# Editing an Antibody Fv Against an HMA Domain

The target is an HMA domain-containing protein from the Terrabacteria group: MRKSFKLDEIDCAVCAGKLEDAIKKLDGVTDAKVNFLTQKLTLEAADETFENVFESVVKLTADIEPDCEIVR

The starting Fv, numbered sequentially along each chain: VH: QVQLVQSGAEVKKPGASVKVSCKASGYTFTDYLIHWVRQAPGQGLEWMGYIIPISGKTKYNEKFKGKATMTSDTSASTAYMELSSLRSDDTAVYYCARPLEIHTVTLAYWGQGTTVTVSS VL: DIVMTQSPSTLSASVGDRVTITCKASQSIDDKLAWYQQKPGKAPKLLISDASTLQSGVPSRFSGSGSGTEFTLTISSLQPDDFATYFCQQAYEDPATFGQGTKLEIK

Modelled complex:
């Protein structure tokens, strides 16, 4: 499953890259893209685990970028 | 191949303005930031800021707020930087540059530079 | 802002010499360090990204090393084409900041 989400927001291009790299390292993530210019997260994970992986991504994002919200 | 081609050299008097252009080719213009970097004669490199072409949003080094105005025209794949109220210490070579990748500030592709000379 | 300090400011060397240029960051920047070469009247040219990744078309006599706060650019056997000014740049955070430059001159 591959889904895109709006980010509200990351205001630093390098920070977007650091977040993307951290998300890619999470268990169950097969691919992730954080696009600073469009403010979007694209997340890929297996269908059966996608919601659990997404919740891990939300937790990680809150830790690394506390001012950034992932919009469902 | 990625290429950035800048407008030609300018000679200006104090108090004038100048607008430097930077035409991009060989990639999708809206996928990358365009940075501007200054080099005064015999000096090092100074980051001035960037523009996000897809949105028009900018970020300026505080030193250049009020001096520099960065814009872009996505239909022409061209970035611009205007310098206002020119002084002799604005004499420099001005470069546009594109990052190596979308989220780095490592600058892989540089324009040839535009020399702006401010003299009475 | 992260301050990048290069040493030496000027380096005199002969063709065939091994030369080393040092760049120090005011805080850890992991491996997010770039090296540029600039010749008079020309734009900077990216040589190395991420402290040690050699860019396409850059001669293998150029190498970079380091992480954290200290980084080096090494030219293993200096060639006539290598006489230029070299800049380091941190790519760890916005805004980008550059070292003051090292001018490599013929002895």
């Amino acid at each position: 499953m591959r889904k895109s989400f709006k980010l509200d927001e990351i205001d630093c291009a390098v920070c977007a890259g650091k977040l993307e790299d951290a998300i890619k390292k999470l268990d169950g993530v097969t691919d992730a893209k954080v696009n600073f210019l469009t403010q979007k997260l694209t997340l890929e994970a297996a269908d059966e685990t996608f919601e659990n992986v997404f919740e891990s991504v939300v937790k990680l994002t809150a830790d690394i970028e506390p001012d950034c919200e992932i919009v469902r | 191949q990625v290429q950035l081609v800048q407008s030609g050299a300018e000679v200006k008097k104090p108090g004038a303005s100048v607008k430097v252009s930077c035409k991009a080719s060989g990639y999708t213009f809206t996928d990358y930031l365009i940075h501007w970097v200054r080099q005064a004669p015999g000096q090092g490199l100074e980051w001035m800021g960037y523009i996000i072409p897809i949105s028009g949003k900018t970020k300026y080094n505080e030193k250049f707020k009020g001096k520099a105005t960065m814009t872009s025209d996505t239909s022409a794949s061209t970035a611009y930087m205007e310098l206002s109220s020119l002084r002799s210490d604005d004499t420099a070579v001005y470069y546009c540059a594109r990052p190596l990748e979308i989220h780095t500030v490592t600058l892989a592709y540089w324009g040839q530079g535009t020399t702006v000379t401010v003299s009475s | 802002d992260i301050v990048m300090t290069q040493s030496p400011s000027t380096l005199s060397a002969s063709v065939g010499d091994r030369v080393t240029i040092t760049c120090k960051a005011s805080q850890s920047i992991d491996d997010k360090l770039a090296w540029y070469q600039q010749k008079p009247g020309k734009a900077p040219k990216l040589l190395i990204s991420d402290a040690s990744t050699l860019q396409s078309g850059v001669p293998s006599r150029f190498s970079g090393s380091g992480s954290g706060t200290e980084f080096t650019l090494t030219i293993s056997s200096l060639q006539p084409d290598d006489f230029a000014t070299y800049f380091c740049q941190q790519a760890y955070e916005d805004p980008a900041t550059f070292g003051q430059g090292t001018k490599l001159e013929i002895k």

All structures here, and all verdicts on whether binding rises, falls or holds, are computed rather than measured.

## Candidate 1: VH L33Q, I102L and H103Y

Problem: VH L33Q, I102L and H103Y would impair recognition of the target. True?

Solution: True, predicted recognition is severely impaired. In the starting design, our incumbent, VH L33 rests against target F36 and L37, and VH I102 against L37. VH H103 lies on target helix residues A13, A16 and G17 and hydrogen-bonds to the backbone of V34 and F36. The candidate cannot be placed reliably, so disruption of these contacts is only an inference.

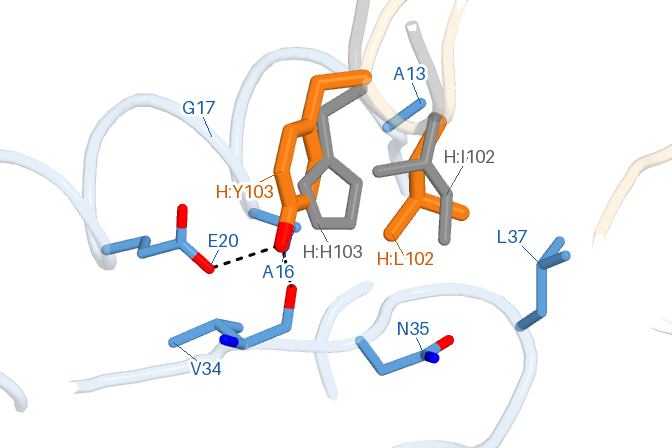
VH H103Y and I102L near target A13, G17 and L37, with old side chains gray, new ones orange and target residues blue. In every panel, a dashed line is a polar contact in that particular model; some don't hold up in repeat predictions, and the text doesn't count them.

## Candidate 2: VH H103D and VL E93D

Problem: Does VH H103D with VL E93D help or hurt?

Solution: It hurts predicted binding. VH D103 lacks histidine's backbone hydrogen bonds and brings a negative charge near target E20. Salt bridges form from VL D93 to target K18 and VL K32 to target D21, but apparently cannot compensate.

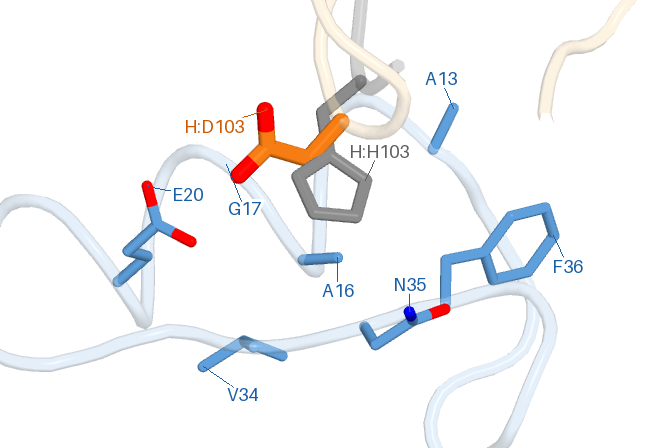
VH H103D beside target A16, G17 and E20.

## Candidate 3: VH H103D and VL A91G

Problem: May I ask whether VH H103D with VL A91G is bad news for binding?

Solution: Yes, the prediction is bad news. VL position 91 only grazes target V14 either way, while VH D103 gives up histidine's contacts and again approaches target E20. Two setbacks sharing this aspartate suggest it is responsible.

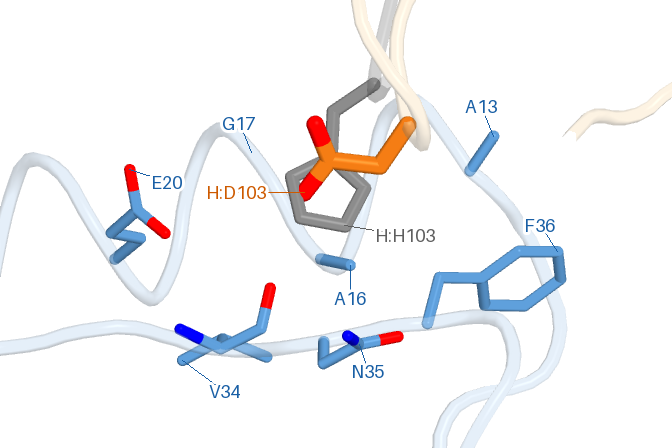
VH H103D with target E20, V34 and F36.

## Candidate 4: VH T30Q, L33V and V105W

Problem: Choose one label for VH T30Q, L33V and V105W: beneficial, detrimental or neutral.

Solution: Detrimental, as modelled. In the incumbent, VH T30 brushes target L37, VH L33 meets F36 and L37, and VH V105 meets V14. Valine may fall short or tryptophan may crowd the helix, but no dependable structure settles this.

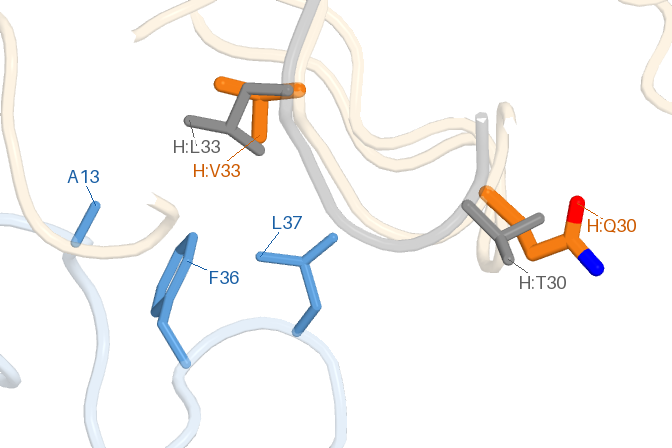
VH L33V and T30Q near target F36 and L37.

## Candidate 5: VH I102L and VL D94F

Problem: Good or bad for binding: VH I102L with VL D94F?

Solution: Neither, by prediction, so the incumbent stays. VH L102 keeps the hydrophobic contact with target L37. VL F94 settles against target C12 and V14, which aspartate only skimmed, but VH L33 and I52 lose L37, perhaps cancelling that gain.

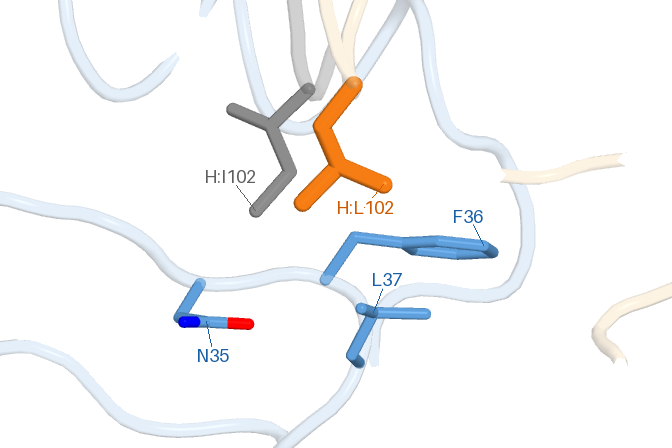
VH I102L beside target N35, F36 and L37.

## Candidate 6: VH I52V and VL Y92F

Problem: What would you expect from VH I52V with VL Y92F?

Solution: Expect roughly unchanged binding, and the same incumbent. The smaller VH V52 still reaches target F36 and L37. VL F92 retains both packing and a hydrogen bond with target K18, since that bond uses the binder's backbone and needs no tyrosine hydroxyl.

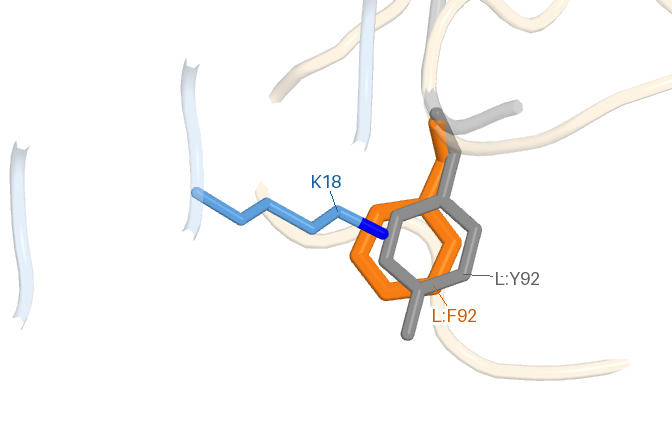
VL Y92F beside target K18.

## Candidate 7: VH V105G, VL Y92R and VL D94I

Problem: VH V105G with VL Y92R and D94I would impair recognition. True?

Solution: True, computed recognition suffers. VL R92 trades its backbone bond to target K18 for a salt bridge with D21, and VL I94 covers target C12 and V14. However, VH G105, lacking a side chain, nearly lets go of V14, and VH L33 and I52 lose target L37. The lost packing may outweigh the gains.

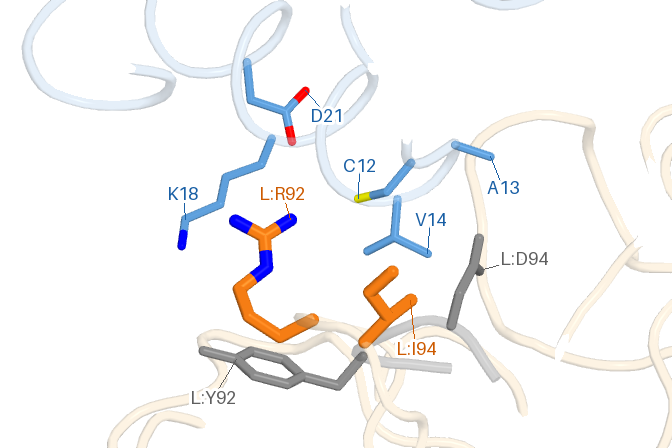
VL Y92R and D94I with target C12, V14, K18 and D21.

## Candidate 8: VH D31K, I52Y and I54R

Problem: Do VH D31K, I52Y and I54R help or hurt?

Solution: They hurt predicted binding badly. Both VH isoleucines originally press against target L37, which VH D31 hardly reaches. Bulky tyrosine and charged arginine plausibly suit this hydrophobic patch poorly, although the candidate's placement is too uncertain to tell.

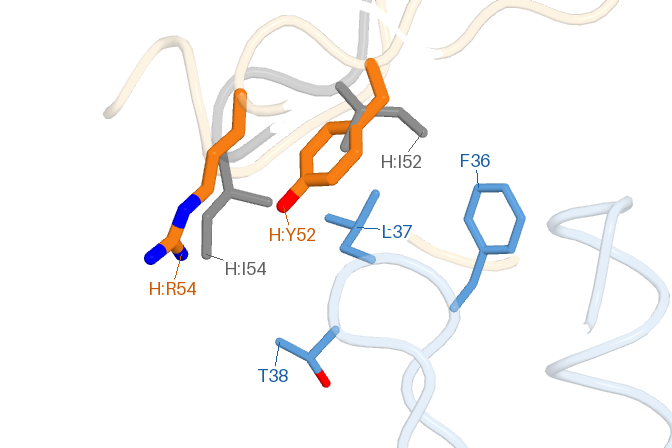
VH I52Y and I54R near target F36, L37 and T38.

## Candidate 9: VH T58A and A108G

Problem: May I ask whether VH T58A with A108G is bad news for binding?

Solution: No, the prediction is good news, and both edits enter the new incumbent. Neither position holds a steady target contact before or after. Elsewhere, VL D94 gains packing against target C12 while VL Y92 loses target K18. The contacts do not explain the improvement.

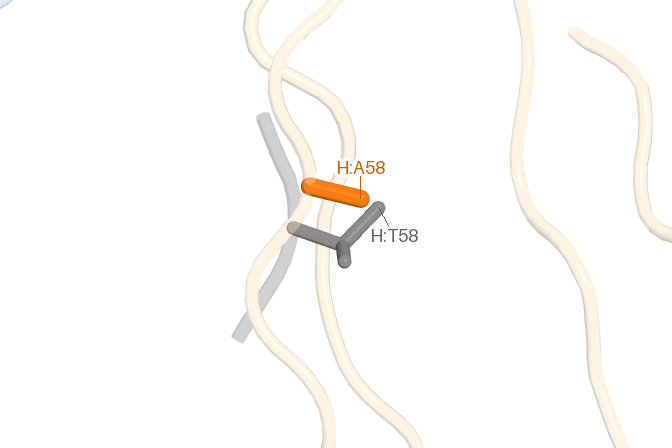
VH T58A, with no target residue close enough to draw.

## Candidate 10: VH I52V, VH T104A and VL P95N

Problem: Choose a label for VH I52V and T104A with VL P95N: beneficial, detrimental or neutral.

Solution: Beneficial, as computed, and all three carry forward. VH V52 keeps target L37, and the other two positions make no lasting contact. VH K59 and VL D94 gain hydrogen bonds to the target backbone at D11 and A13 respectively, though VH H103 slips off A13. Removing proline may let neighbouring VL D94 settle, but no edit is isolated.

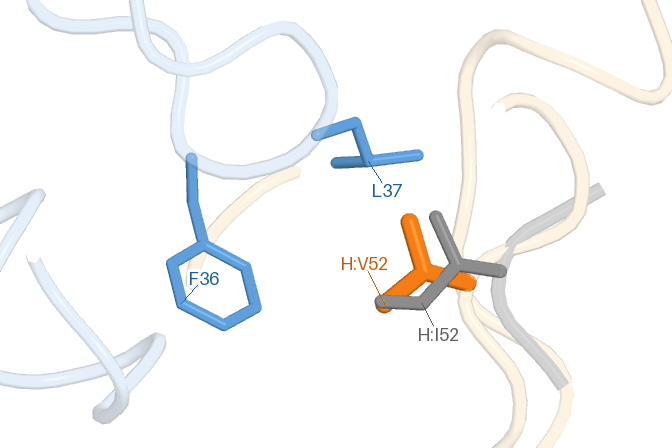
VH I52V beside target F36 and L37.

## Candidate 11: VH L33M and VL D94F

Problem: Good or bad for binding: VH L33M with VL D94F?

Solution: Very bad, by prediction, and no trustworthy structure emerges. VL D94F was tolerated in candidate 5, but the aspartate now bonds to the backbone of target A13 and V14, which a phenyl ring cannot do. Methionine may also disturb packing against target F36 and L37.

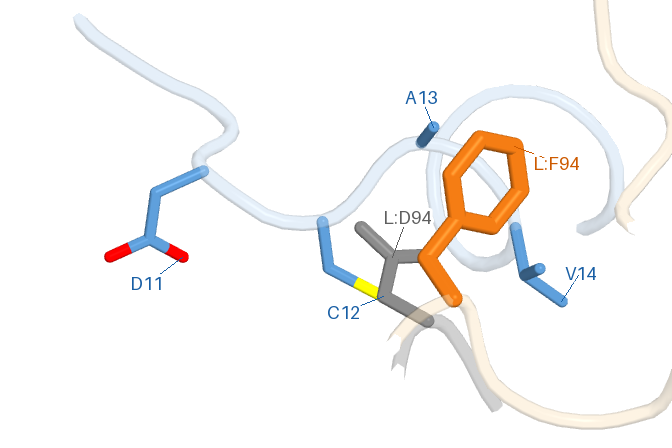
VL D94F, overlaid on the incumbent's pose, near target C12, A13 and V14.

## Candidate 12: VH I102S and VL D94E

Problem: What would you expect from VH I102S with VL D94E?

Solution: Expect much weaker binding. VL E94 keeps the charge but is longer, and loses the bond to target V14 and packing against A13. VH position 102 has only glancing contacts either way, yet neighbouring VH H103 loses its bonds to target V34 and F36. Serine may loosen that loop.

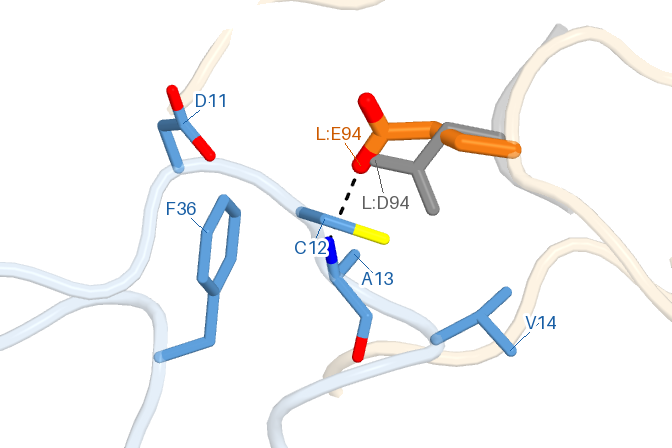
VL D94E with target C12, A13 and V14.

## Candidate 13: VH A104T and VL E93D

Problem: VH A104T with VL E93D would impair recognition. True?

Solution: Not true; predicted recognition improves, making this the incumbent. The restored VH T104 has no steady target contact, and VL D93, like glutamate before it, merely skims target V14. VH H103 regains target A13, suggesting an indirect effect of either edit or both.

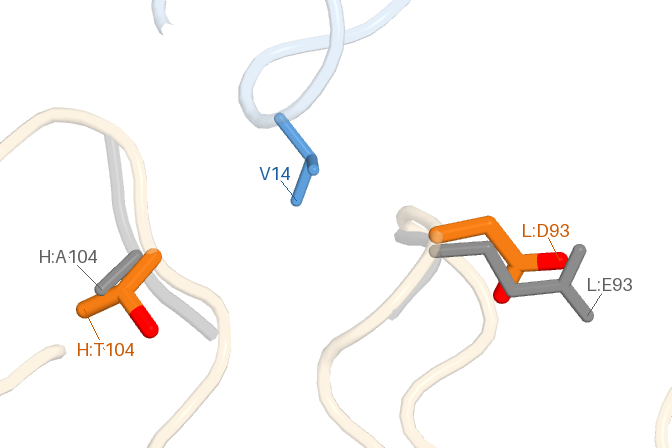
VL E93D and VH A104T with target V14.

## Candidate 14: VH T30L, P53V and H103L

Problem: Do VH T30L, P53V and H103L help or hurt?

Solution: They hurt modelled binding greatly. VH positions 30 and 53 at most brush target L37. VH L103 still meets target A16 and G17, but its nonpolar side chain cannot hydrogen-bond to V34 or F36, a likely cost. VH K59 also loses target D11, and VH I102 loses L37.

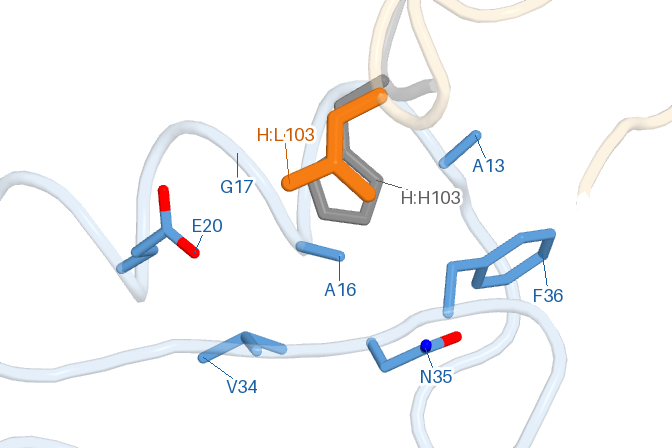
VH H103L among target A16, G17, V34 and F36.

## Candidate 15: VH K57N and H103W

Problem: May I ask whether VH K57N with H103W is bad news for binding?

Solution: Yes, the prediction is very bad news. Neutral VH N57 forfeits lysine's salt bridge with target E9. VH W103, perhaps too large for the site, keeps only target G17 and makes neither backbone bond. VH K59 again loses target D11. Either edit could be responsible.

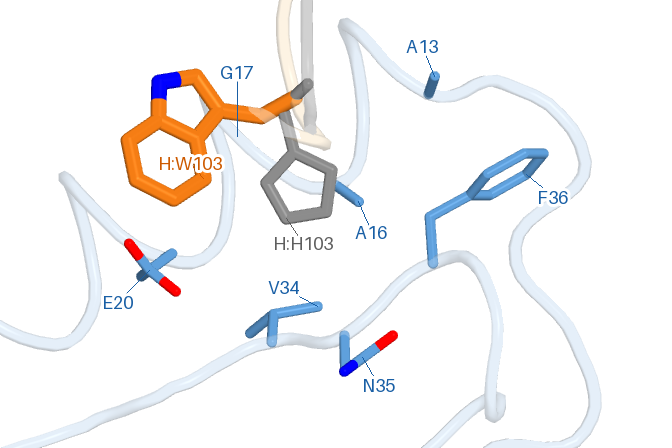
VH H103W among target G17, V34 and F36.

## Candidate 16: VH L33G and VL D94F

Problem: Which label fits VH L33G with VL D94F: beneficial, detrimental or neutral?

Solution: Strongly detrimental, as predicted. VH G33 surrenders the packing against target F36 and L37, while VL F94 keeps target C12 but loses the bonds to A13 and V14. New bonds from VH Y50 to the target backbone apparently cannot make up the difference.

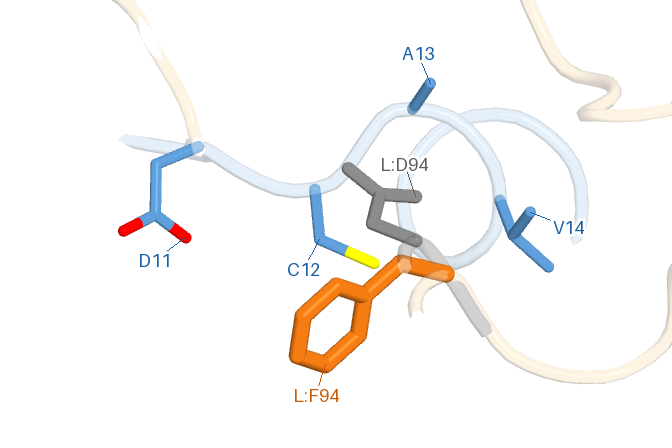
VL D94F beside target D11, C12, A13 and V14.

## Candidate 17: VH Y32D, VH V105E and VL Y92K

Problem: Good or bad for binding: VH Y32D and V105E with VL Y92K?

Solution: Very bad, as computed. In the incumbent, VH Y32 grazes target L37, VH V105 rests on V14, and VL Y92 bonds to K18. Glutamate beside hydrophobic V14 and lysine beside positive K18 both seem unfavorable, but the candidate has no reliable placement to confirm this.

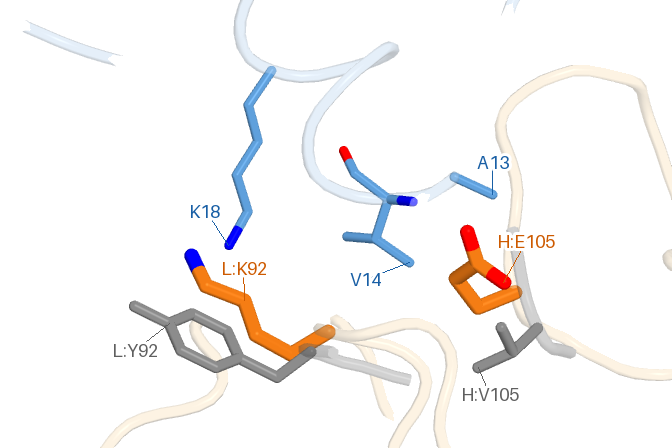
VH V105E and VL Y92K, overlaid on the incumbent's pose, near target V14 and K18.

## What this target wants

The best design is candidate 13: VH: QVQLVQSGAEVKKPGASVKVSCKASGYTFTDYLIHWVRQAPGQGLEWMGYIVPISGKAKYNEKFKGKATMTSDTSASTAYMELSSLRSDDTAVYYCARPLEIHTVTLGYWGQGTTVTVSS VL: DIVMTQSPSTLSASVGDRVTITCKASQSIDDKLAWYQQKPGKAPKLLISDASTLQSGVPSRFSGSGSGTEFTLTISSLQPDDFATYFCQQAYDDNATFGQGTKLEIK

It carries VH I52V, T58A and A108G with VL E93D and P95N. Its interface is confidently modelled, and its predicted binding is far better than the starting design's.

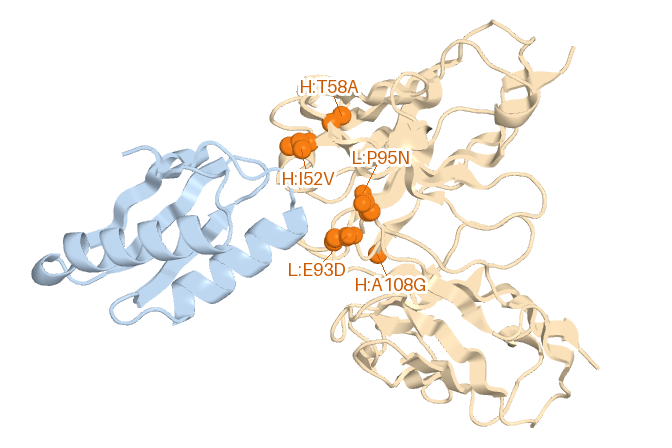
The whole final complex, with the target pale blue, the binder pale orange and side chains that differ from the start as orange spheres.

The predictions favor precisely sized polar groups facing the target backbone: histidine at VH 103 for V34 and F36, and aspartate at VL 94 for A13 and V14. They favor medium aliphatic side chains at VH 33, 52, 54 and 102 around target L37, with VH Y50 against F36 and VH V105 against V14. Further polar links run from VH K57 to target E9, VH K59 to D11, and the VL Y92 backbone to K18.

Because edits came in groups, individual preferences remain inferences. Still, the predictions argue against replacing VH H103, placing an acid near target E20, or putting charge, great bulk or glycine at the hydrophobic contacts. Every predicted gain preserves the character of the main contact residues and includes edits at positions that scarcely touch the target.